Biochemist: The target is a tetratricopeptide repeat protein from Nitrospirota: MPNPRIEPLKKVLAIDPNDDVAWFGLGKAYMDDGNFEEAAKSLRQCVTVKPTYSAAYFALAQSLQKLNRLDECRTVCATGIDVSTKNGDAMVTKNLETLKLALGS

The starting binder is a nanobody: QVQLQESGGGLVQAGGSLRLSCAASGTINDNYEVGWYRQAPGKERELVAGIFSKGYIFYADSVKSRFTISRDNAKNTVYLQMNSLKPEDTAVYYCAALSMKSVPNPYWGQGTQVTVSS

Structure prediction before any mutation:
Amino acid sequence: MPNPRIEPLKKVLAIDPNDDVAWFGLGKAYMDDGNFEEAAKSLRQCVTVKPTYSAAYFALAQSLQKLNRLDECRTVCATGIDVSTKNGDAMVTKNLETLKLALGS
Amino acid sequence: QVQLQESGGGLVQAGGSLRLSCAASGTINDNYEVGWYRQAPGKERELVAGIFSKGYIFYADSVKSRFTISRDNAKNTVYLQMNSLKPEDTAVYYCAALSMKSVPNPYWGQGTQVTVSS
């Protein structure tokens, strides 16, 4: 059952493909549907458009973990920890560190 | 934490109008995507109208030109003006708010019944 936010968000992005918030929202909607492949694609667009979007790194890492793309997940965690620390987003930093540890060390 | 409470539902004749209100207990500002959803018995919940990032407004095709969504950030309230109501608009209407800055589930209201008689 498609999340009802997906089609509206795609229309927003057709008008403004540089809308980082809309890419984040689309990724979140795909995660809600369990479509982690499309979530990862959308969330990568989010951080491409806005490299300082702390929350998107965590959502992207979660999606990659669900897809068992663990090397990519580790890389995204490392980048996201650096970004969120510089932004002062302590909760995002903590979440990414927890996820990174769960992947093995 | 945000709590949402809908009001303004009721019984109305086809062709009539209702205005739904959604009062929030916490701040809902431009960092929140807000929307009105509806669900009729045995049917899937559908997004009726939403205010997205940068103020983009979405309406479902079935309500376009008849419904108007608006928000009043000073009152922490979201509105749905429903004109030219039809029996197929009969449903429980839910207000929702979703933070654009984190990975949370949306906040939902408890719903308000709208019944449109022919």

How does it sit on the target?

Structural biologist: The structures and binding changes here are all computed, not measured. Numbering runs sequentially along each chain. In the binder's CDR1, E33 forms a salt bridge with target R5. In CDR2, F52, Y56 and F58 cover target P8, L9, V12 and I15, while S53 and K54 meet target D19. In CDR3, M100 lies against target V21, and V103 against target K28 and F58.

Biochemist: Taking that as the baseline, tell me whether F52R+K101L+V103I leaves binding better or worse.

Structural biologist: Worse, by prediction. Binder F52 rests on target P8 and L9, K101 grazes target A55, and V103 meets target K28 and F58. The candidate cannot be placed reliably. Arginine may suit that nonpolar patch poorly, but no single mutation can be blamed.

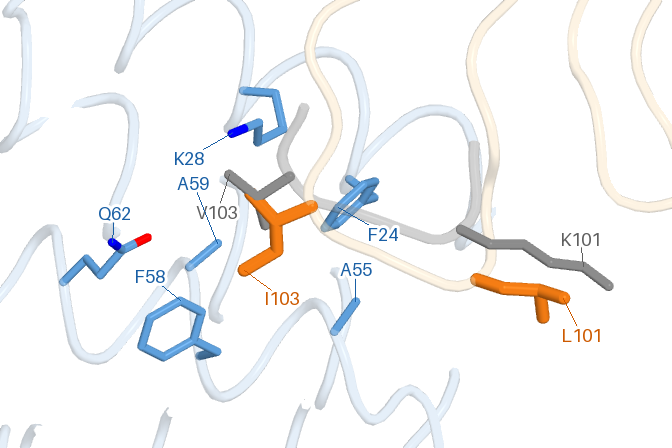
V103I and K101L near target K28, A55 and F58, with old side chains gray, new ones orange and target residues blue. Here and below, any dashes link polar atoms that lie close in one sampled model; the description keeps to bonds found in a majority of the models.

Biochemist: Can you tell me whether Y56P+M100L+V103H improves or worsens binding?

Structural biologist: Neither; the prediction looks neutral, so the baseline stays. Proline keeps target V12 but loses I15. Leucine keeps target V21 and the backbone hydrogen bond to target Y53, and adds target F24. Histidine leaves target K28 and F58 for M91. The whole pose shifts, perhaps balancing gains against losses.

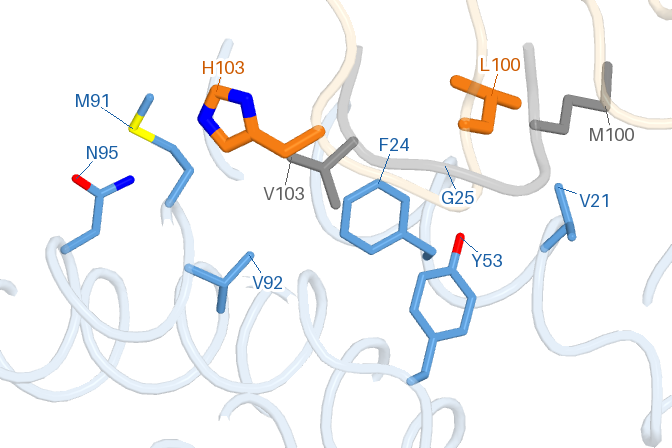
V103H and M100L near target V21, F24 and M91, with the old binder laid onto the new pose.

Biochemist: Should F58Y+L98F+S102H be considered a downgrade?

Structural biologist: No, essentially a lateral move in the model. Tyrosine covers target P8 as phenylalanine does, and binder F98 leans on target R5, which leucine only brushes. Histidine gives up serine's faint contact with target F24 and A55. These modest exchanges are not kept.

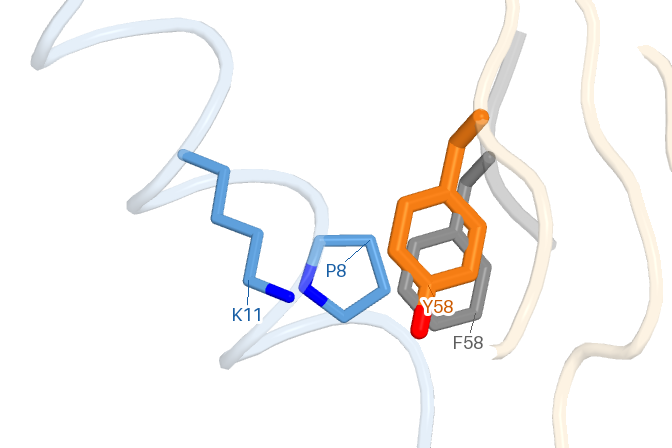
F58Y beside target P8 and K11.

Biochemist: Does S53L+Y56R+S102R bind better or worse than the baseline?

Structural biologist: Far worse, as modelled. In the baseline, S53 hydrogen-bonds to target D19 and touches V21, and binder Y56 covers target V12 and I15. No dependable pose emerges for the candidate. Leucine cannot make serine's side-chain bond and may crowd the site, while R56 would bring charge to a hydrophobic surface. The part played by S102R is unclear.

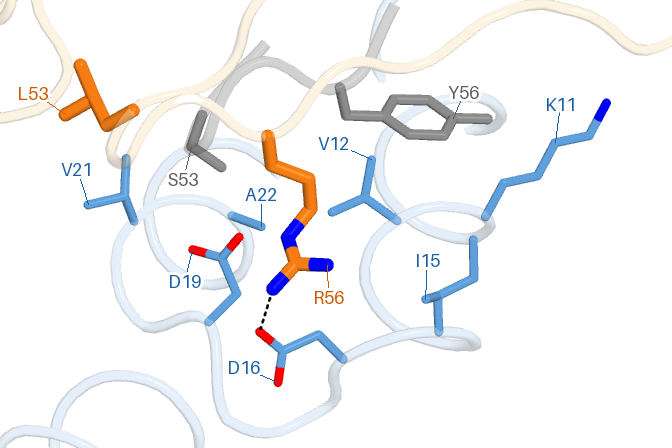
Y56R and S53L near target V12, I15, D19 and V21.

Biochemist: Does P104D improve or worsen binding?

Structural biologist: It greatly improves predicted binding and becomes the baseline. Like the proline, the aspartate only grazes target K28. The gains are nearby: binder L98 now touches that lysine, S99 makes a backbone hydrogen bond to it, and V103 reaches target A59. Removing proline's constraint may let CDR3 settle, and a negative charge near the lysine may help.

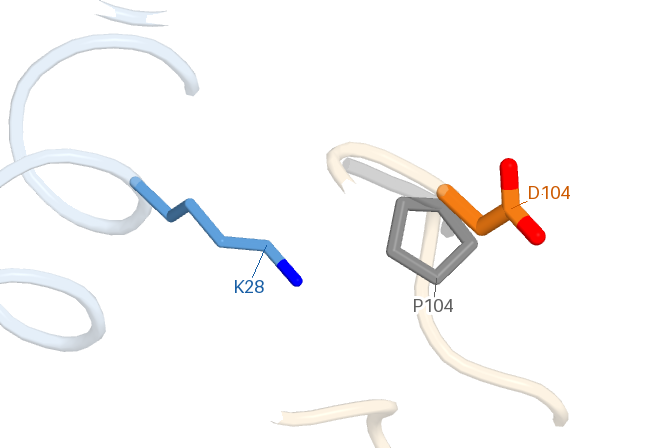
P104D beside target K28.

Biochemist: Is S53T+Y56F+F58K a downgrade from that baseline?

Structural biologist: Yes, a large predicted downgrade. The original residues touch target D19, V21, V12 and P8, but the candidate's placement is too uncertain to compare. F58K is the most drastic change chemically, trading a ring on target P8 for a positive charge near target K11, though threonine's extra methyl could also matter.

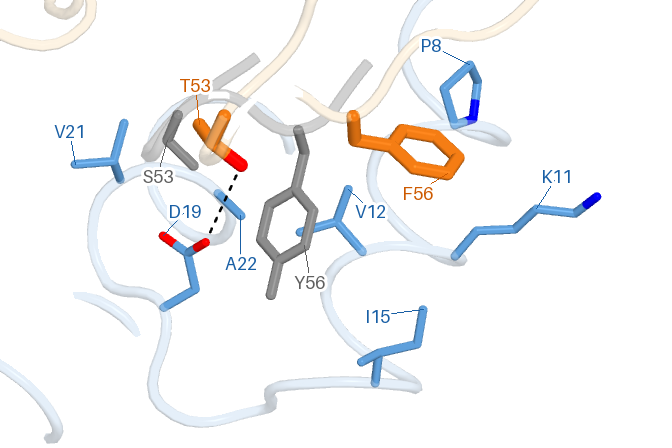
S53T and Y56F near target V12, D19 and V21.

Biochemist: Tell me whether F52D+F58M leaves binding better or worse.

Structural biologist: Far worse, the model says. Binder position 52 loses its packing on target P8 and L9 and puts a negative charge near target D19. Binder S53 also loses its contacts with target D19 and V21. Methionine still covers target P8 and adds V12, so I suspect the aspartate, although it is not tested alone.

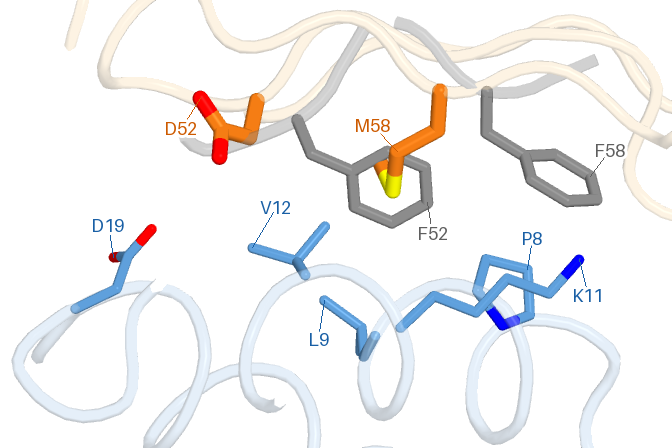
F58M and F52D near target P8, L9, V12 and D19.

Biochemist: Can you tell me whether K54R improves or worsens things?

Structural biologist: Neither; computed binding looks unchanged, and lysine stays. Lysine pairs with target D16, whereas arginine's broader charged group reaches target D16, D19 and D20. Exposed salt bridges may gain little once the cost of displacing water is paid.

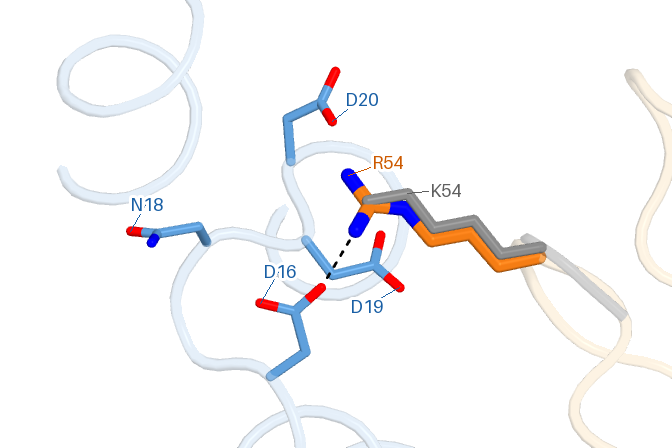
K54R beside target D16, D19 and D20.

Biochemist: Would L98D count as a downgrade?

Structural biologist: No, it is predicted to be a lateral move, and the baseline holds. Leucine lies against target R5 and K28, and aspartate forms salt bridges with both. Binder K54 meanwhile switches from target D16 to D20. The charge pairing may simply offset the lost nonpolar surface.

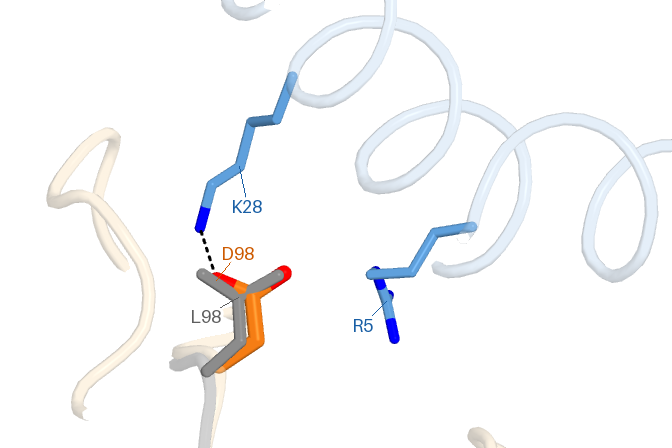
L98D with target R5 and K28.

Biochemist: Is binding better or worse with Y56L+F58R+S99R?

Structural biologist: It is expected to be far worse. Leucine keeps target V12, but binder R58 leaves target P8 for I15 and approaches the like charge of target K11. Binder position 99 loses its backbone hydrogen bond to target K28, and M100 loses its own to target Y53. Repulsion and a disturbed CDR3 could both contribute.

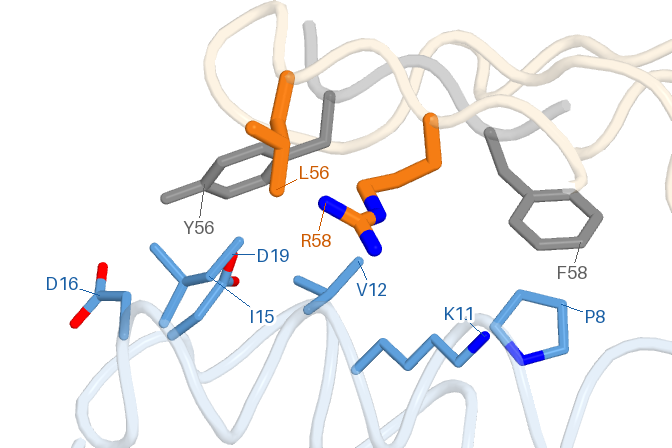
Y56L and F58R near target P8, K11, V12 and I15.

Biochemist: Does E33T+Y56I improve binding or worsen it?

Structural biologist: It sharply worsens predicted binding. Threonine cannot replace the salt bridge from binder E33 to target R5, and isoleucine removes the ring lying on target V12. Without a trustworthy pose, I cannot say which loss matters more.

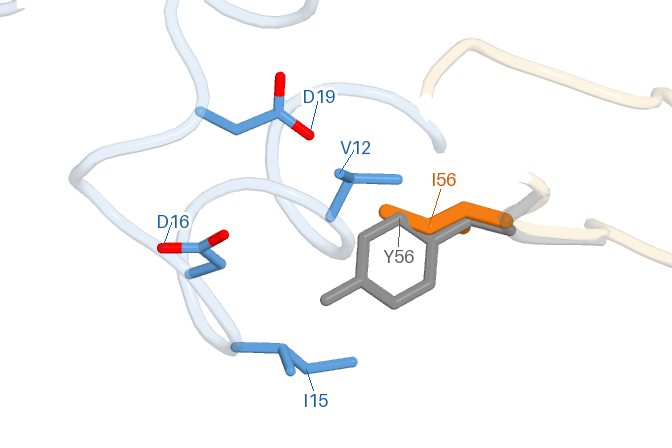
Y56I near target V12 and I15, with the candidate laid onto the earlier design's pose.

Biochemist: Should we consider F52W+F58V+S102F a downgrade?

Structural biologist: Yes, a large one in the model. In the baseline, F52 and F58 share target P8, and binder S102 has a backbone hydrogen bond to target K28. The candidate finds no convincing position. Enlarging one ring and removing the other may spoil the fit even though both sites stay hydrophobic, and phenylalanine could crowd CDR3.

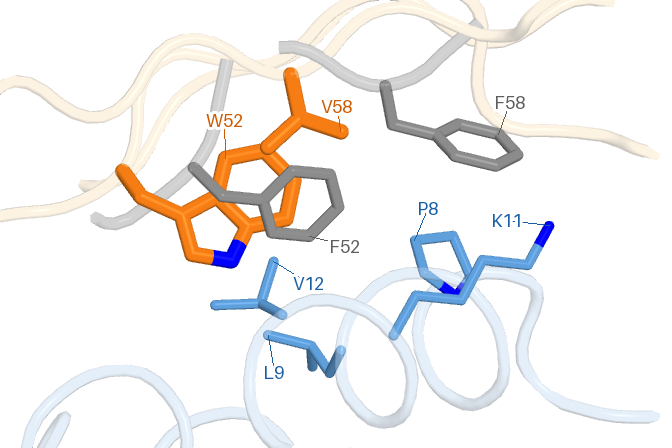
F52W and F58V near target P8, L9 and V12.

Biochemist: Does S53G+L98D leave binding better or worse?

Structural biologist: Better, by prediction, and both mutations join the baseline. Binder D98 again bridges target R5 and K28. Glycine gives up serine's hydrogen bond to target D19, but binder K54 gains a backbone bond there and switches from target D16 to D20. Since L98D alone is neutral, glycine seems to make the difference, at least alongside it, perhaps by letting CDR2 bend closer.

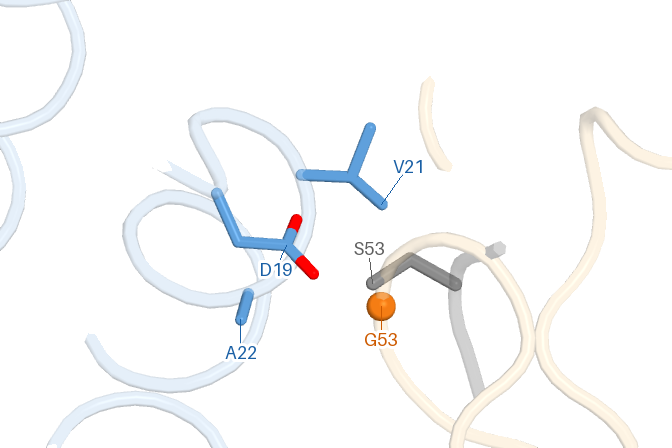
S53G beside target D19, V21 and A22.

Biochemist: Can you tell me whether E33Y+F58L+K101S improves or worsens binding?

Structural biologist: It worsens modelled binding. Tyrosine rests on target V21 and G25 but forfeits the salt bridge to target R5. Leucine keeps target P8 and adds V12, while serine, like lysine, only skims target F24 and A55. The lost charge pair is a plausible cause, though losing the ring at binder position 58 may count too.

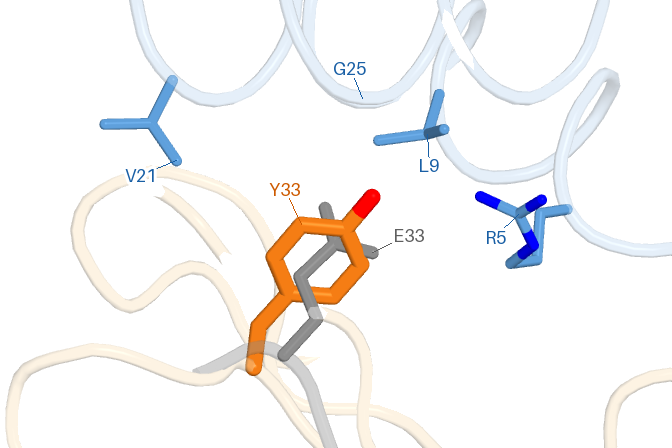
E33Y near target R5, V21 and G25.

Biochemist: Is Y56F on its own a downgrade?

Structural biologist: No, the prediction is essentially level, so tyrosine stays. Removing the hydroxyl costs a hydrogen bond to target D16, but the ring keeps target V12 and picks up I15. The hydroxyl appears dispensable.

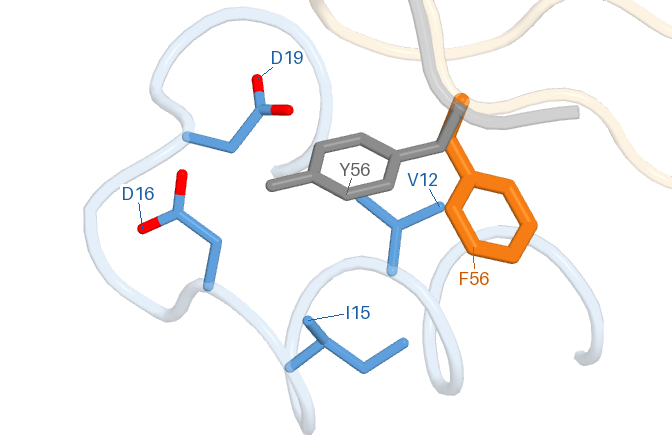
Y56F beside target V12, I15 and D16.

Biochemist: Tell me whether E33R+D98Y+K101M binds better or worse.

Structural biologist: Far worse, as computed. Binder E33 and D98 both pair with target R5, and D98 also with target K28, whereas binder K101 is peripheral. The new contacts cannot be assigned with confidence, but removing both acids and adding arginine probably turns attraction into repulsion.

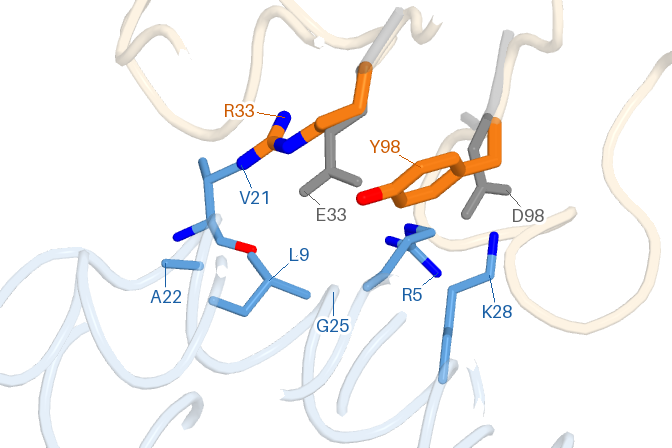
E33R and D98Y near target R5 and K28, with the candidate laid onto the earlier design's pose.

Biochemist: Does Y32S+K54R+Y56F improve or worsen binding?

Structural biologist: It improves predicted binding and becomes the baseline. Binder position 32 has no lasting target contact before or after. Arginine keeps lysine's contacts with target D19, D20 and V21, although it nears the positive target K50. Phenylalanine trades target D16 for I15. Elsewhere, binder N31 gains target V21, and M100 gains target F24 and G25. K54R and Y56F are each neutral alone, the former on an earlier baseline, so Y32S may act indirectly or the combination may matter. The contacts do not settle it.

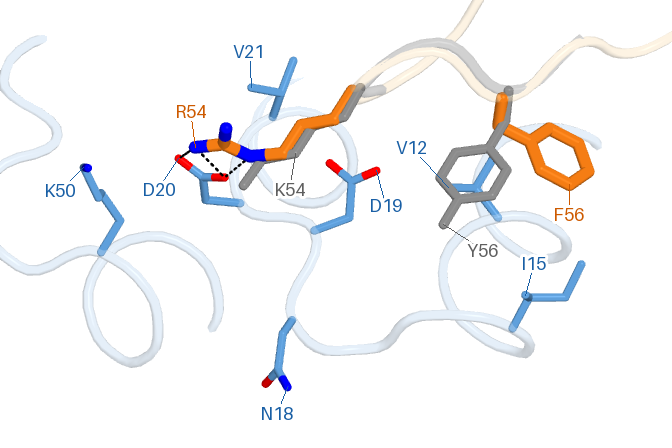
K54R and Y56F near target V12, I15, D19, D20 and K50.

Biochemist: Would the reversal, F56Y, be a downgrade?

Structural biologist: No, a lateral move by prediction, so phenylalanine stays. Either ring covers target V12 and I15, again suggesting that the hydroxyl matters little.

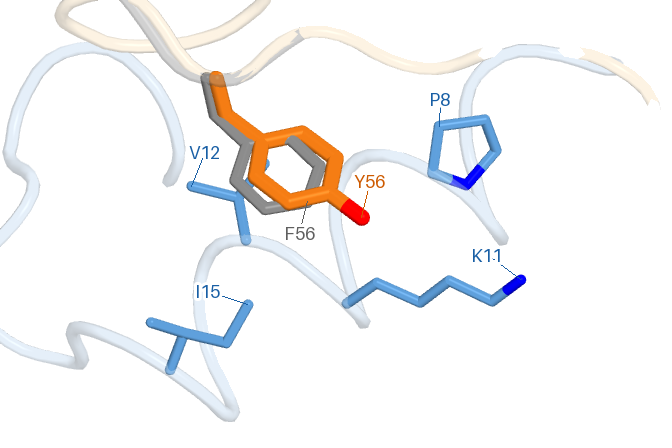
F56Y beside target V12 and I15.

Biochemist: Which design comes out best overall?

Structural biologist: The one carrying Y32S+S53G+K54R+Y56F+L98D+P104D. It has a confidently modelled interface and is predicted to bind far better than the starting design.

Its sequence is: QVQLQESGGGLVQAGGSLRLSCAASGTINDNSEVGWYRQAPGKERELVAGIFGRGFIFYADSVKSRFTISRDNAKNTVYLQMNSLKPEDTAVYYCAADSMKSVDNPYWGQGTQVTVSS

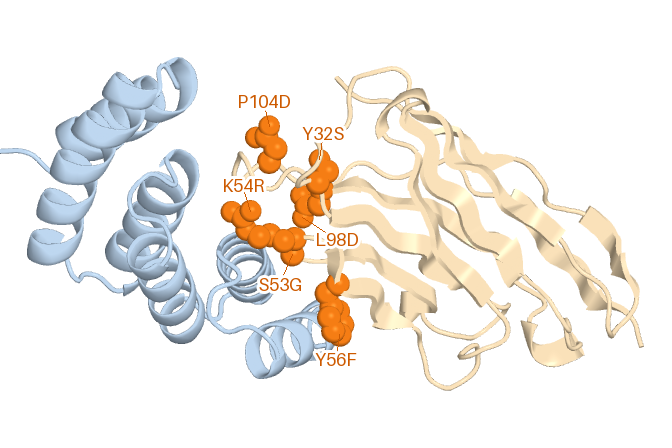
The whole final complex, with the target pale blue, the binder pale orange and side chains that differ from the start as orange spheres.

Biochemist: So what does this target want from a binder?

Structural biologist: The predictions favor acids facing target R5 and K28. Binder E33 pairs with the arginine, and every candidate replacing it fares worse, though always with other mutations. Binder D98 reaches both but is neutral alone. The clearest single gain is aspartate for proline at binder position 104, and in the best design S99, S102 and D104 all hold target K28 through backbone hydrogen bonds.

They also favor well-fitting rings on target P8, L9, V12 and I15: phenylalanine at binder position 52, and phenylalanine or tyrosine at 56 and probably 58. Beside target D19 and D20, they favor binder G53, tested alongside D98, followed by lysine or arginine. Nonpolar CDR3 residues complete the interface, with M100 on target V21, F24 and G25, and V103 on target F58 and A59.

They argue against charges at binder positions 52, 56 and 58, larger side chains at 53, and losing the acid at 33. Those warnings come from combined mutations, so each is an inference. Extra salt bridges alone, as with K54R or L98D, do not raise predicted binding.